Designing a nanobody against a FeoA-like protein

The target was a ferrous iron transporter FeoA-like domain-containing protein from Bacillota, possibly just one domain of it. The binding site combined strands, helices and loops, with charged residues flanking a hydrophobic patch.

Target sequence: MSIDGGCLSLISLSDVSTGAYCHIAAVELEGLLRRRILDLGMIPGTLVKCVRRSAAGDPIAFAVRGSTIALRNEDARCIKVYPTN

Starting nanobody: AVQLQASGGGFVQPGGSLRLSCAASGFTVSSYNMGWFRQAPGKEREFVSAIWGSDGYPYYADSVKGRFTISRDNSKNTVYLQMNSLRAEDTATYYCARGRPGRVFVIDDASLYDVWGQGTQVTVSS

Co-folded model of the target and the binder:
């Protein structure tokens, strides 16, 4: 995974640091959960901020289009993002 | 039967305080995300605050942050909303609600709450 040098690398949404922003690259969830995520506006290109992690690291809260969405770590791991630096 | 009973509303002057209570029966409050919403006449229901079930982490709408505090007492199976520095725009019927179980939860989306209390009126007026 390499970001510097003009080449963007994908990371999982679950790896975004608290307070950091990212853009959705791909939603690799399936079924009804995938549909729910996309309906909430977590689609390619959408800006997302990691707002909070619980002490156990699960769940993780994200700000998306003015709403706060909480996802389990395992589900956030299946959403690929471009980190914003 | 699963029920929520909100209480503690009333009349108060601007700058005053009230504490709302939401007593739950038929389920354990710490097993669910719990929220407070409010609705003024002629307006849409709006999110006020929520408390995360697993670790008790509080969330607040920007309009109440720093003035309201959500908490819970698991021994009484009750969620509280301490409202300080009340303003006229806080006048509304306040409802407590239980978050629906699921893998994705949108904290400020009323449609993801499946049990609602009756509501308690808060009126802030000089």
């Amino acid at each position: 995974m390499s970001i510097d040098g003009g080449c963007l690398s994908l990371i999982s949404l679950s790896d975004v640091s608290t307070g950091a922003y990212c853009h959705i690259a791909a939603v690799e969830l399936e079924g009804l959960l995938r549909r729910r995520i996309l309906d909430l506006g977590m689609i390619p290109g959408t800006l997302v901020k990691c707002v909070r992690r619980s002490a156990a690291g699960d769940p993780i809260a994200f700000a998306v289009r003015g709403s706060t969405i909480a996802l389990r770590n395992e589900d956030a791991r299946c959403i690929k993002v471009y980190p914003t630096n | 039967a699963v029920q929520l009973q909100a209480s503690g509303g009333g009349f108060v002057q601007p700058g005053g305080s009230l504490r709302l209570s939401c007593a739950a029966s038929g389920f354990t409050v710490s097993s669910y995300n719990m929220g407070w919403f409010r609705q003024a006449p002629g307006k849409e229901r709006e999110f006020v605050s929520a408390i995360w079930g697993s670790d008790g982490y509080p969330y607040y709408a920007d309009s109440v942050k720093g003035r309201f505090t959500i908490s819970r007492d698991n021994s009484k199976n009750t969620v509280y909303l301490q409202m300080n520095s009340l303003r006229a725009e806080d006048t509304a019927t306040y409802y407590c609600a239980r978050g629906r179980p699921g893998r994705v939860f949108v904290i400020d989306d009323a449609s993801l709450y499946d049990v609602w209390g009756q509501g308690t009126q808060v009126t802030v007026s000089s």

Numbering runs sequentially along each chain, not by an antibody scheme. The binder's CDR3 loop paired with the target strand at T68 and A70 and covered the patch formed by L33, I37, L40, I69 and L71, while CDR2 lay near target R52. All structures and binding effects described here were computed, not measured. Each design was made from, and compared with, the best so far, called the baseline.

The first design combined R103V and F105S in CDR3. Binder R103 had rested against target L33 and formed salt bridges with E74 and D75, while the F105 backbone hydrogen-bonded to that of target A70. The modelled interaction got weaker. No reliable pose emerged, and the mutations' effects could not be separated.

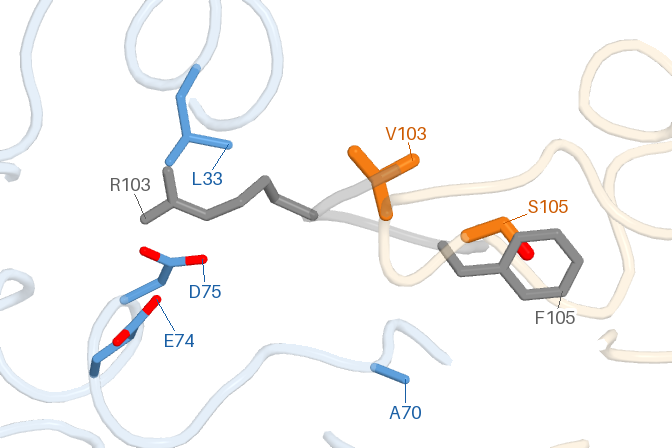
R103V and F105S are overlaid on the earlier pose near target L33, A70, E74 and D75, with old side chains gray, new ones orange and target residues blue. Only one of the repeated predictions is pictured each time, with dashes for its possible hydrogen bonds; the discussion ignores those that don't recur across predictions.

R103F alone replaced the same salt-bridging arginine with an aromatic ring. This was a poorer predicted binder, with an uncertain placement. Losing the positive charge beside target E74 and D75 was a likely cause.

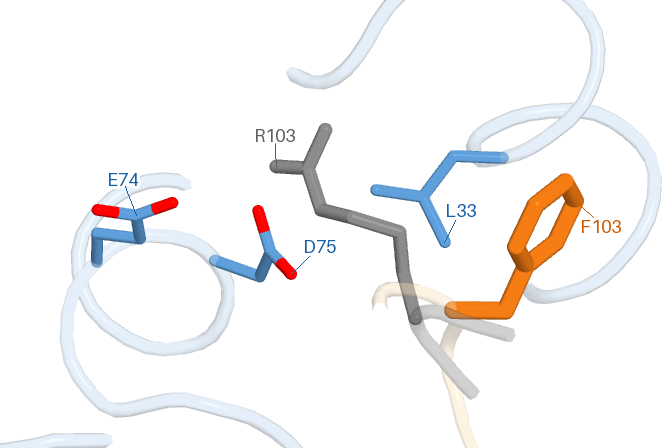
R103F is shown with target L33, E74 and D75.

Next, Y57A removed a CDR2 ring that lay against target R52, while R103N put a neutral amide in place of the arginine. The result was a predicted loss, again without a dependable pose. This fitted a need for charge at 103, though Y57A may have contributed.

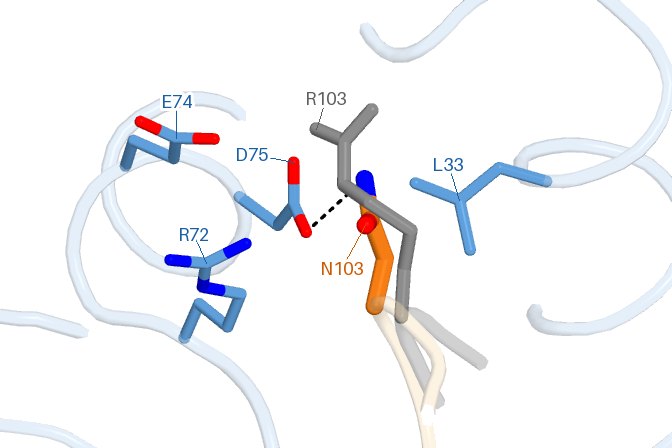
R103N is shown with target L33, R72, E74 and D75.

V104I enlarged a CDR3 residue nestled among target L33, R36, I37 and L71. The predicted gain was large, and this became the baseline. Isoleucine touched the same residues, so its extra carbon probably filled the hydrophobic patch better. Elsewhere, binder Y59 gained packing against target R52, R103 reached target R72, and D108 hydrogen-bonded to target S67, while L112 eased away from target R36.

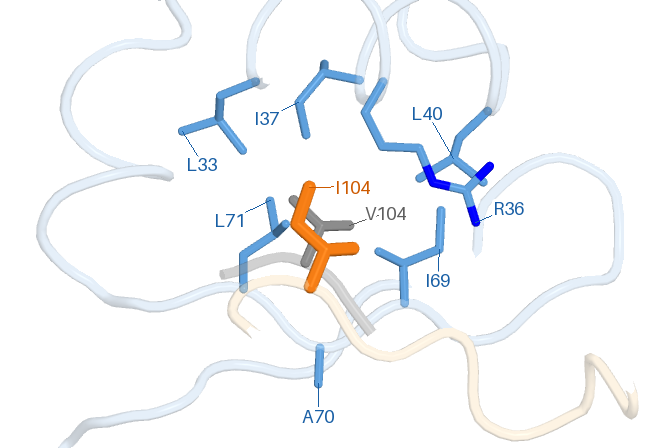
V104I is shown among target L33, R36, I37, L40, I69, A70 and L71.

Y59I replaced a CDR2 tyrosine that hydrogen-bonded to target R52 and lay across R52, A61 and T68. The modelled interaction became much weaker, and no pose could be trusted. Isoleucine presumably could not stand in for the broad ring and its hydroxyl.

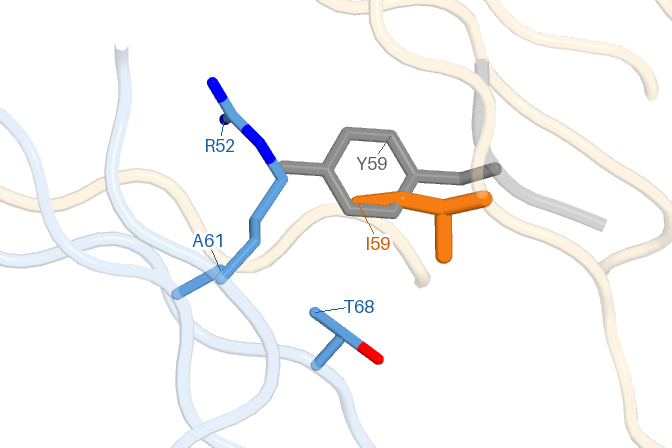
Y59I is shown with target R52, A61 and T68.

D108T and L112E came together in CDR3. D108 had touched target S67 and hydrogen-bonded to it and to the T68 backbone, whereas L112 only grazed target R36. A large predicted gain followed, and both mutations joined V104I in the baseline. T108 kept the bond to the T68 backbone and packed against that residue, while E112 formed a salt bridge with R36. Either change could have helped.

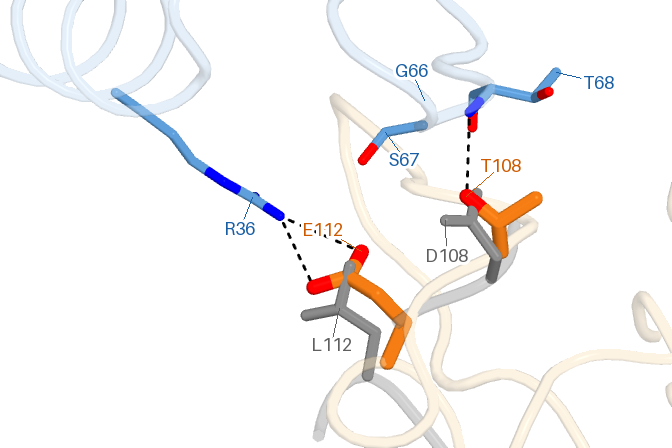
D108T and L112E are shown with target R36, G66, S67 and T68.

W52I shrank a CDR2 side chain that covered target P59 and A70. Predicted binding weakened. Isoleucine made no lasting target contact, and binder Y59 lost its hydrogen bond and packing with target R52. The tryptophan may have both filled space and supported its neighbour.

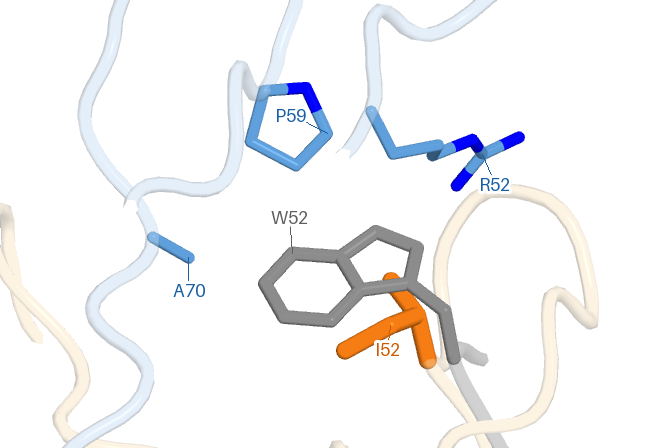
W52I is shown with target R52, P59 and A70.

V106G removed the CDR3 side chain resting on target L40 and I69. This was a far poorer predicted binder. Glycine only brushed target T68 and I69, and binder Y59 stopped packing against R52. Lost hydrophobic contact and a floppier loop were plausible reasons.

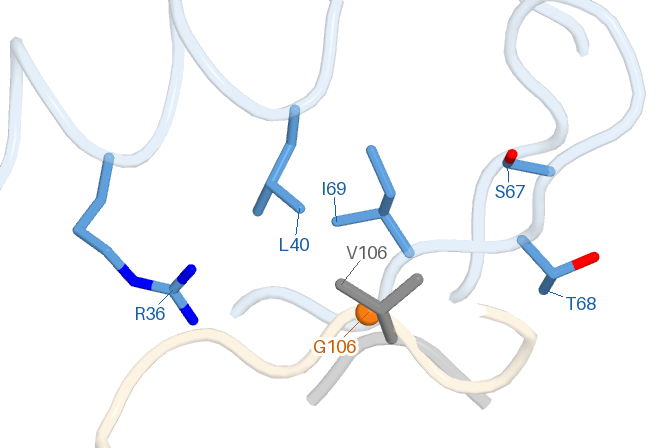
V106G is shown with target R36, L40, S67, T68 and I69.

Y57F was then paired with R103F. Y57 had leaned on target R52, while R103 touched target L33 and the like-charged R72 and bridged to E74 and D75. The predicted loss was large. F57 still met R52, but F103 retained only the R72 contact. Together with the earlier R103F result, this pointed to the lost salt bridges, without clearing Y57F.

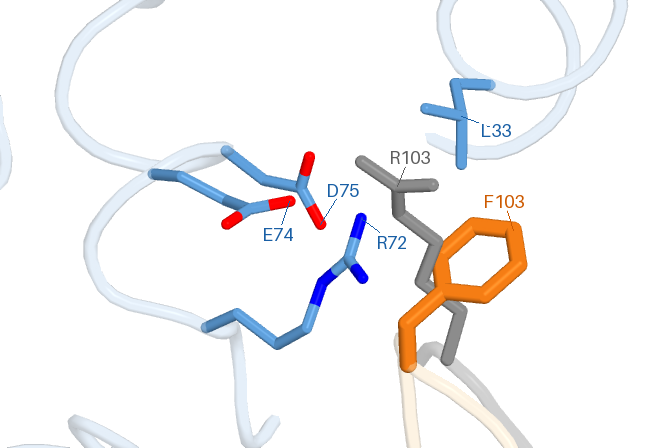
R103F is shown with target L33, R72, E74 and D75.

E112Q neutralized the glutamate paired with target R36. Predicted binding was essentially unchanged, and the baseline kept E112. Glutamine made no steady target contact, so the salt bridge seemed dispensable. The earlier gain may therefore have owed more to D108T, or to removing leucine.

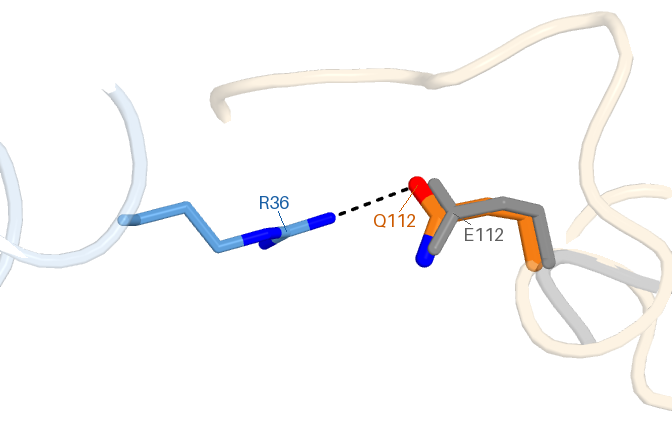
E112Q is shown with target R36.

I107S altered a CDR3 residue that packed against target T68 and shared a backbone hydrogen bond with it. The modelled interaction weakened sharply. Serine scarcely reached T68 and I69, and the binder shifted. Its W52 and D55 met target R72 and its Y57 bonded to the target D58 backbone, while D55 and Y57 left R52 and Y59 left T68. Isoleucine had probably helped hold the paired backbones in place.

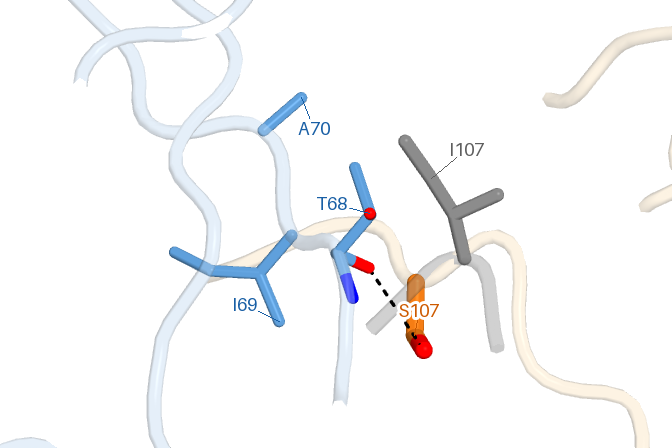
I107S is shown with target T68, I69 and A70.

T108I replaced the threonine that touched target T68 and hydrogen-bonded to its backbone. A large predicted loss resulted, with no reliable pose. Aspartate and threonine both offer a side-chain oxygen for hydrogen bonding, and its absence from isoleucine may have been the problem.

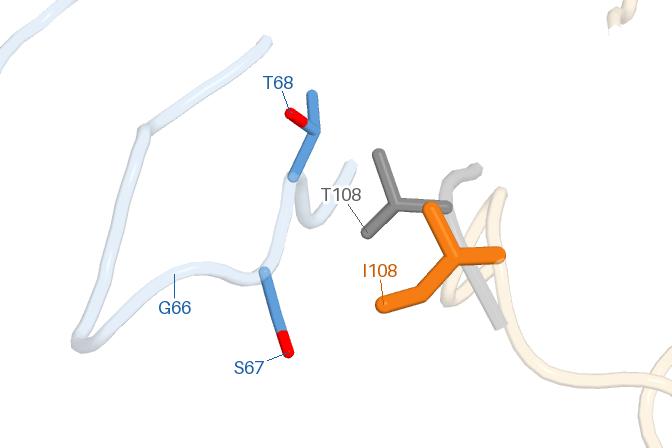
T108I is shown with target G66, S67 and T68.

D55I and Y57N changed CDR2 residues that engaged target R52 through a salt bridge and packing, respectively. The design was a much poorer predicted binder. I55 merely grazed target S54, N57 settled against S54, and binder Y59 lost its hydrogen bond to R52. Loosening the hold on R52 likely mattered, though neither mutation was tested alone.

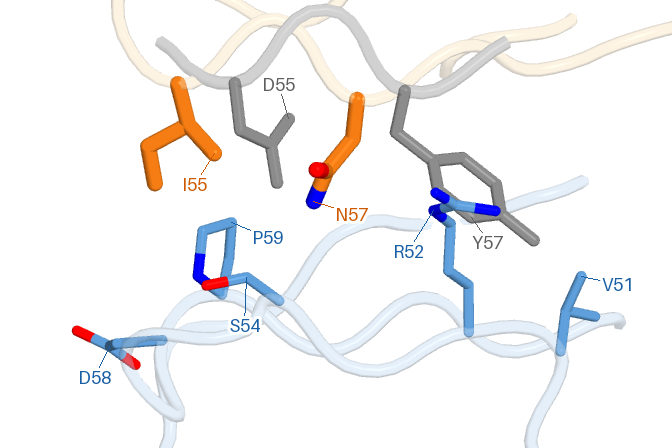
D55I and Y57N are shown with target V51, R52, S54, D58 and P59.

F105Y added a hydroxyl to a CDR3 residue whose backbone bonded to that of target A70. Predicted binding fell steeply. The hydrogen bond persisted, and the contacts did not explain the loss.

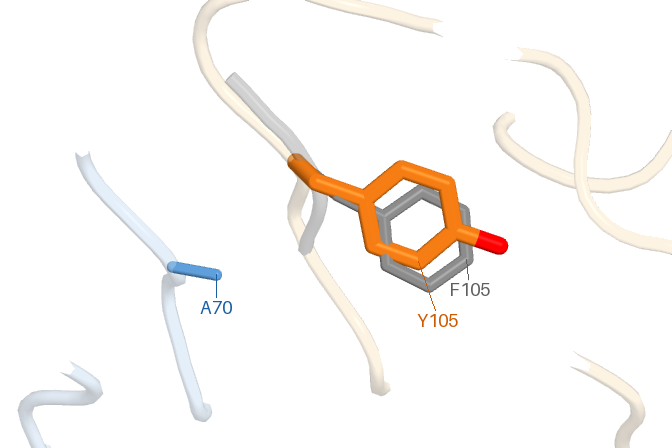
F105Y is shown with target A70.

I104V and T108D restored starting residues where isoleucine had contacted target L33, R36, I37 and L71, and threonine had engaged T68. The modelled interaction got weaker. V104 reached only L71, D108 kept the backbone bond but packed against S67, and binder Y59 lost its packing on R52. Poorer filling of the hydrophobic patch probably contributed, although the share due to T108D was unknown.

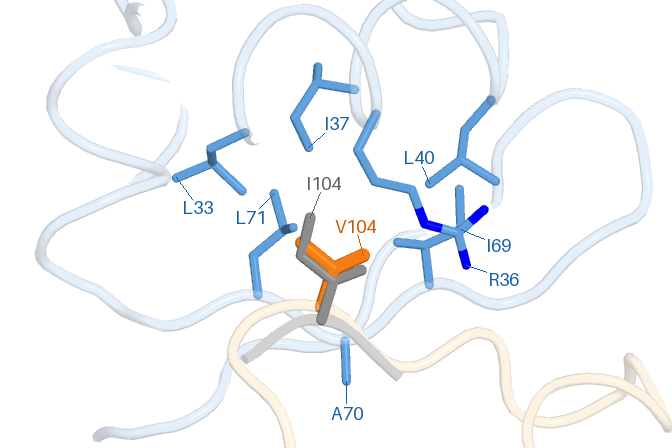
I104V is shown among target L33, R36, I37, L40, I69, A70 and L71.

W52L and Y57E replaced the tryptophan on target P59 and A70 and the tyrosine on target R52. Predicted binding stayed about level, and the baseline stood. L52 made only glancing contact, while E57 packed against R52 and formed a salt bridge with it. Binder D55 traded its R52 bridge for contact with target S54, and Y59 lost its hydrogen bond to R52. Meanwhile, the binder's P58 backbone bonded to R52 and I107 gained packing on A70. The new contacts may have offset the missing tryptophan.

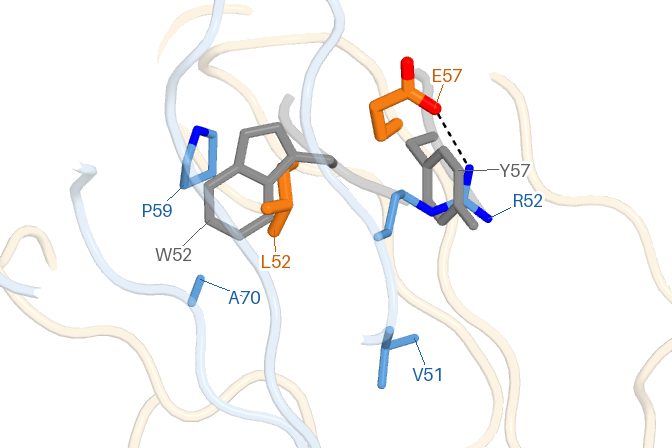
W52L and Y57E are shown with target V51, R52, P59 and A70.

The best design overall carried V104I, D108T and L112E. It was a far better predicted binder than the start, with a confidently modelled interface.

Final nanobody: AVQLQASGGGFVQPGGSLRLSCAASGFTVSSYNMGWFRQAPGKEREFVSAIWGSDGYPYYADSVKGRFTISRDNSKNTVYLQMNSLRAEDTATYYCARGRPGRIFVITDASEYDVWGQGTQVTVSS

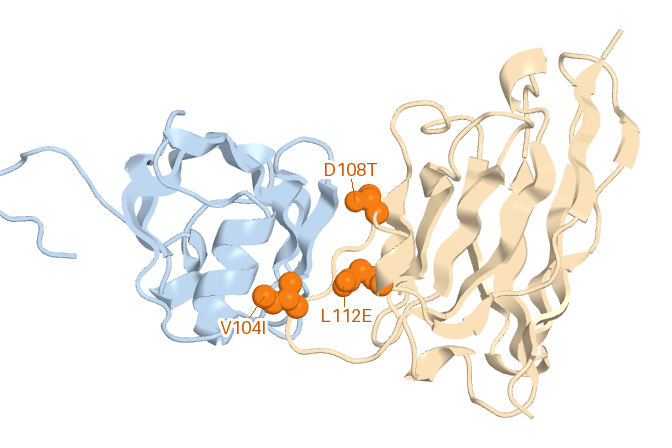
The final complex is shown with the target pale blue, the binder pale orange and the side chains changed by V104I, D108T and L112E as orange spheres.

The predictions favored a CDR3 that paired its backbone with target T68 and A70 and supplied hydrophobic side chains: isoleucine at binder position 104, valine at 106 and isoleucine at 107. They also favored arginine at 103 facing target E74 and D75, phenylalanine at 105, and a small hydrogen-bonding residue such as threonine at 108. Position 112 accepted glutamate or glutamine.

In CDR2, the predictions favored tyrosine at 59 and both packing and an acidic partner for target R52. D55 and Y57 supplied these alongside W52, and E57 with L52 did about as well. The changes to avoid were removing the charge at 103, shrinking 104, 106 or 107, placing tyrosine at 105 or isoleucine at 52, 59 or 108, and stripping target R52 of its partners.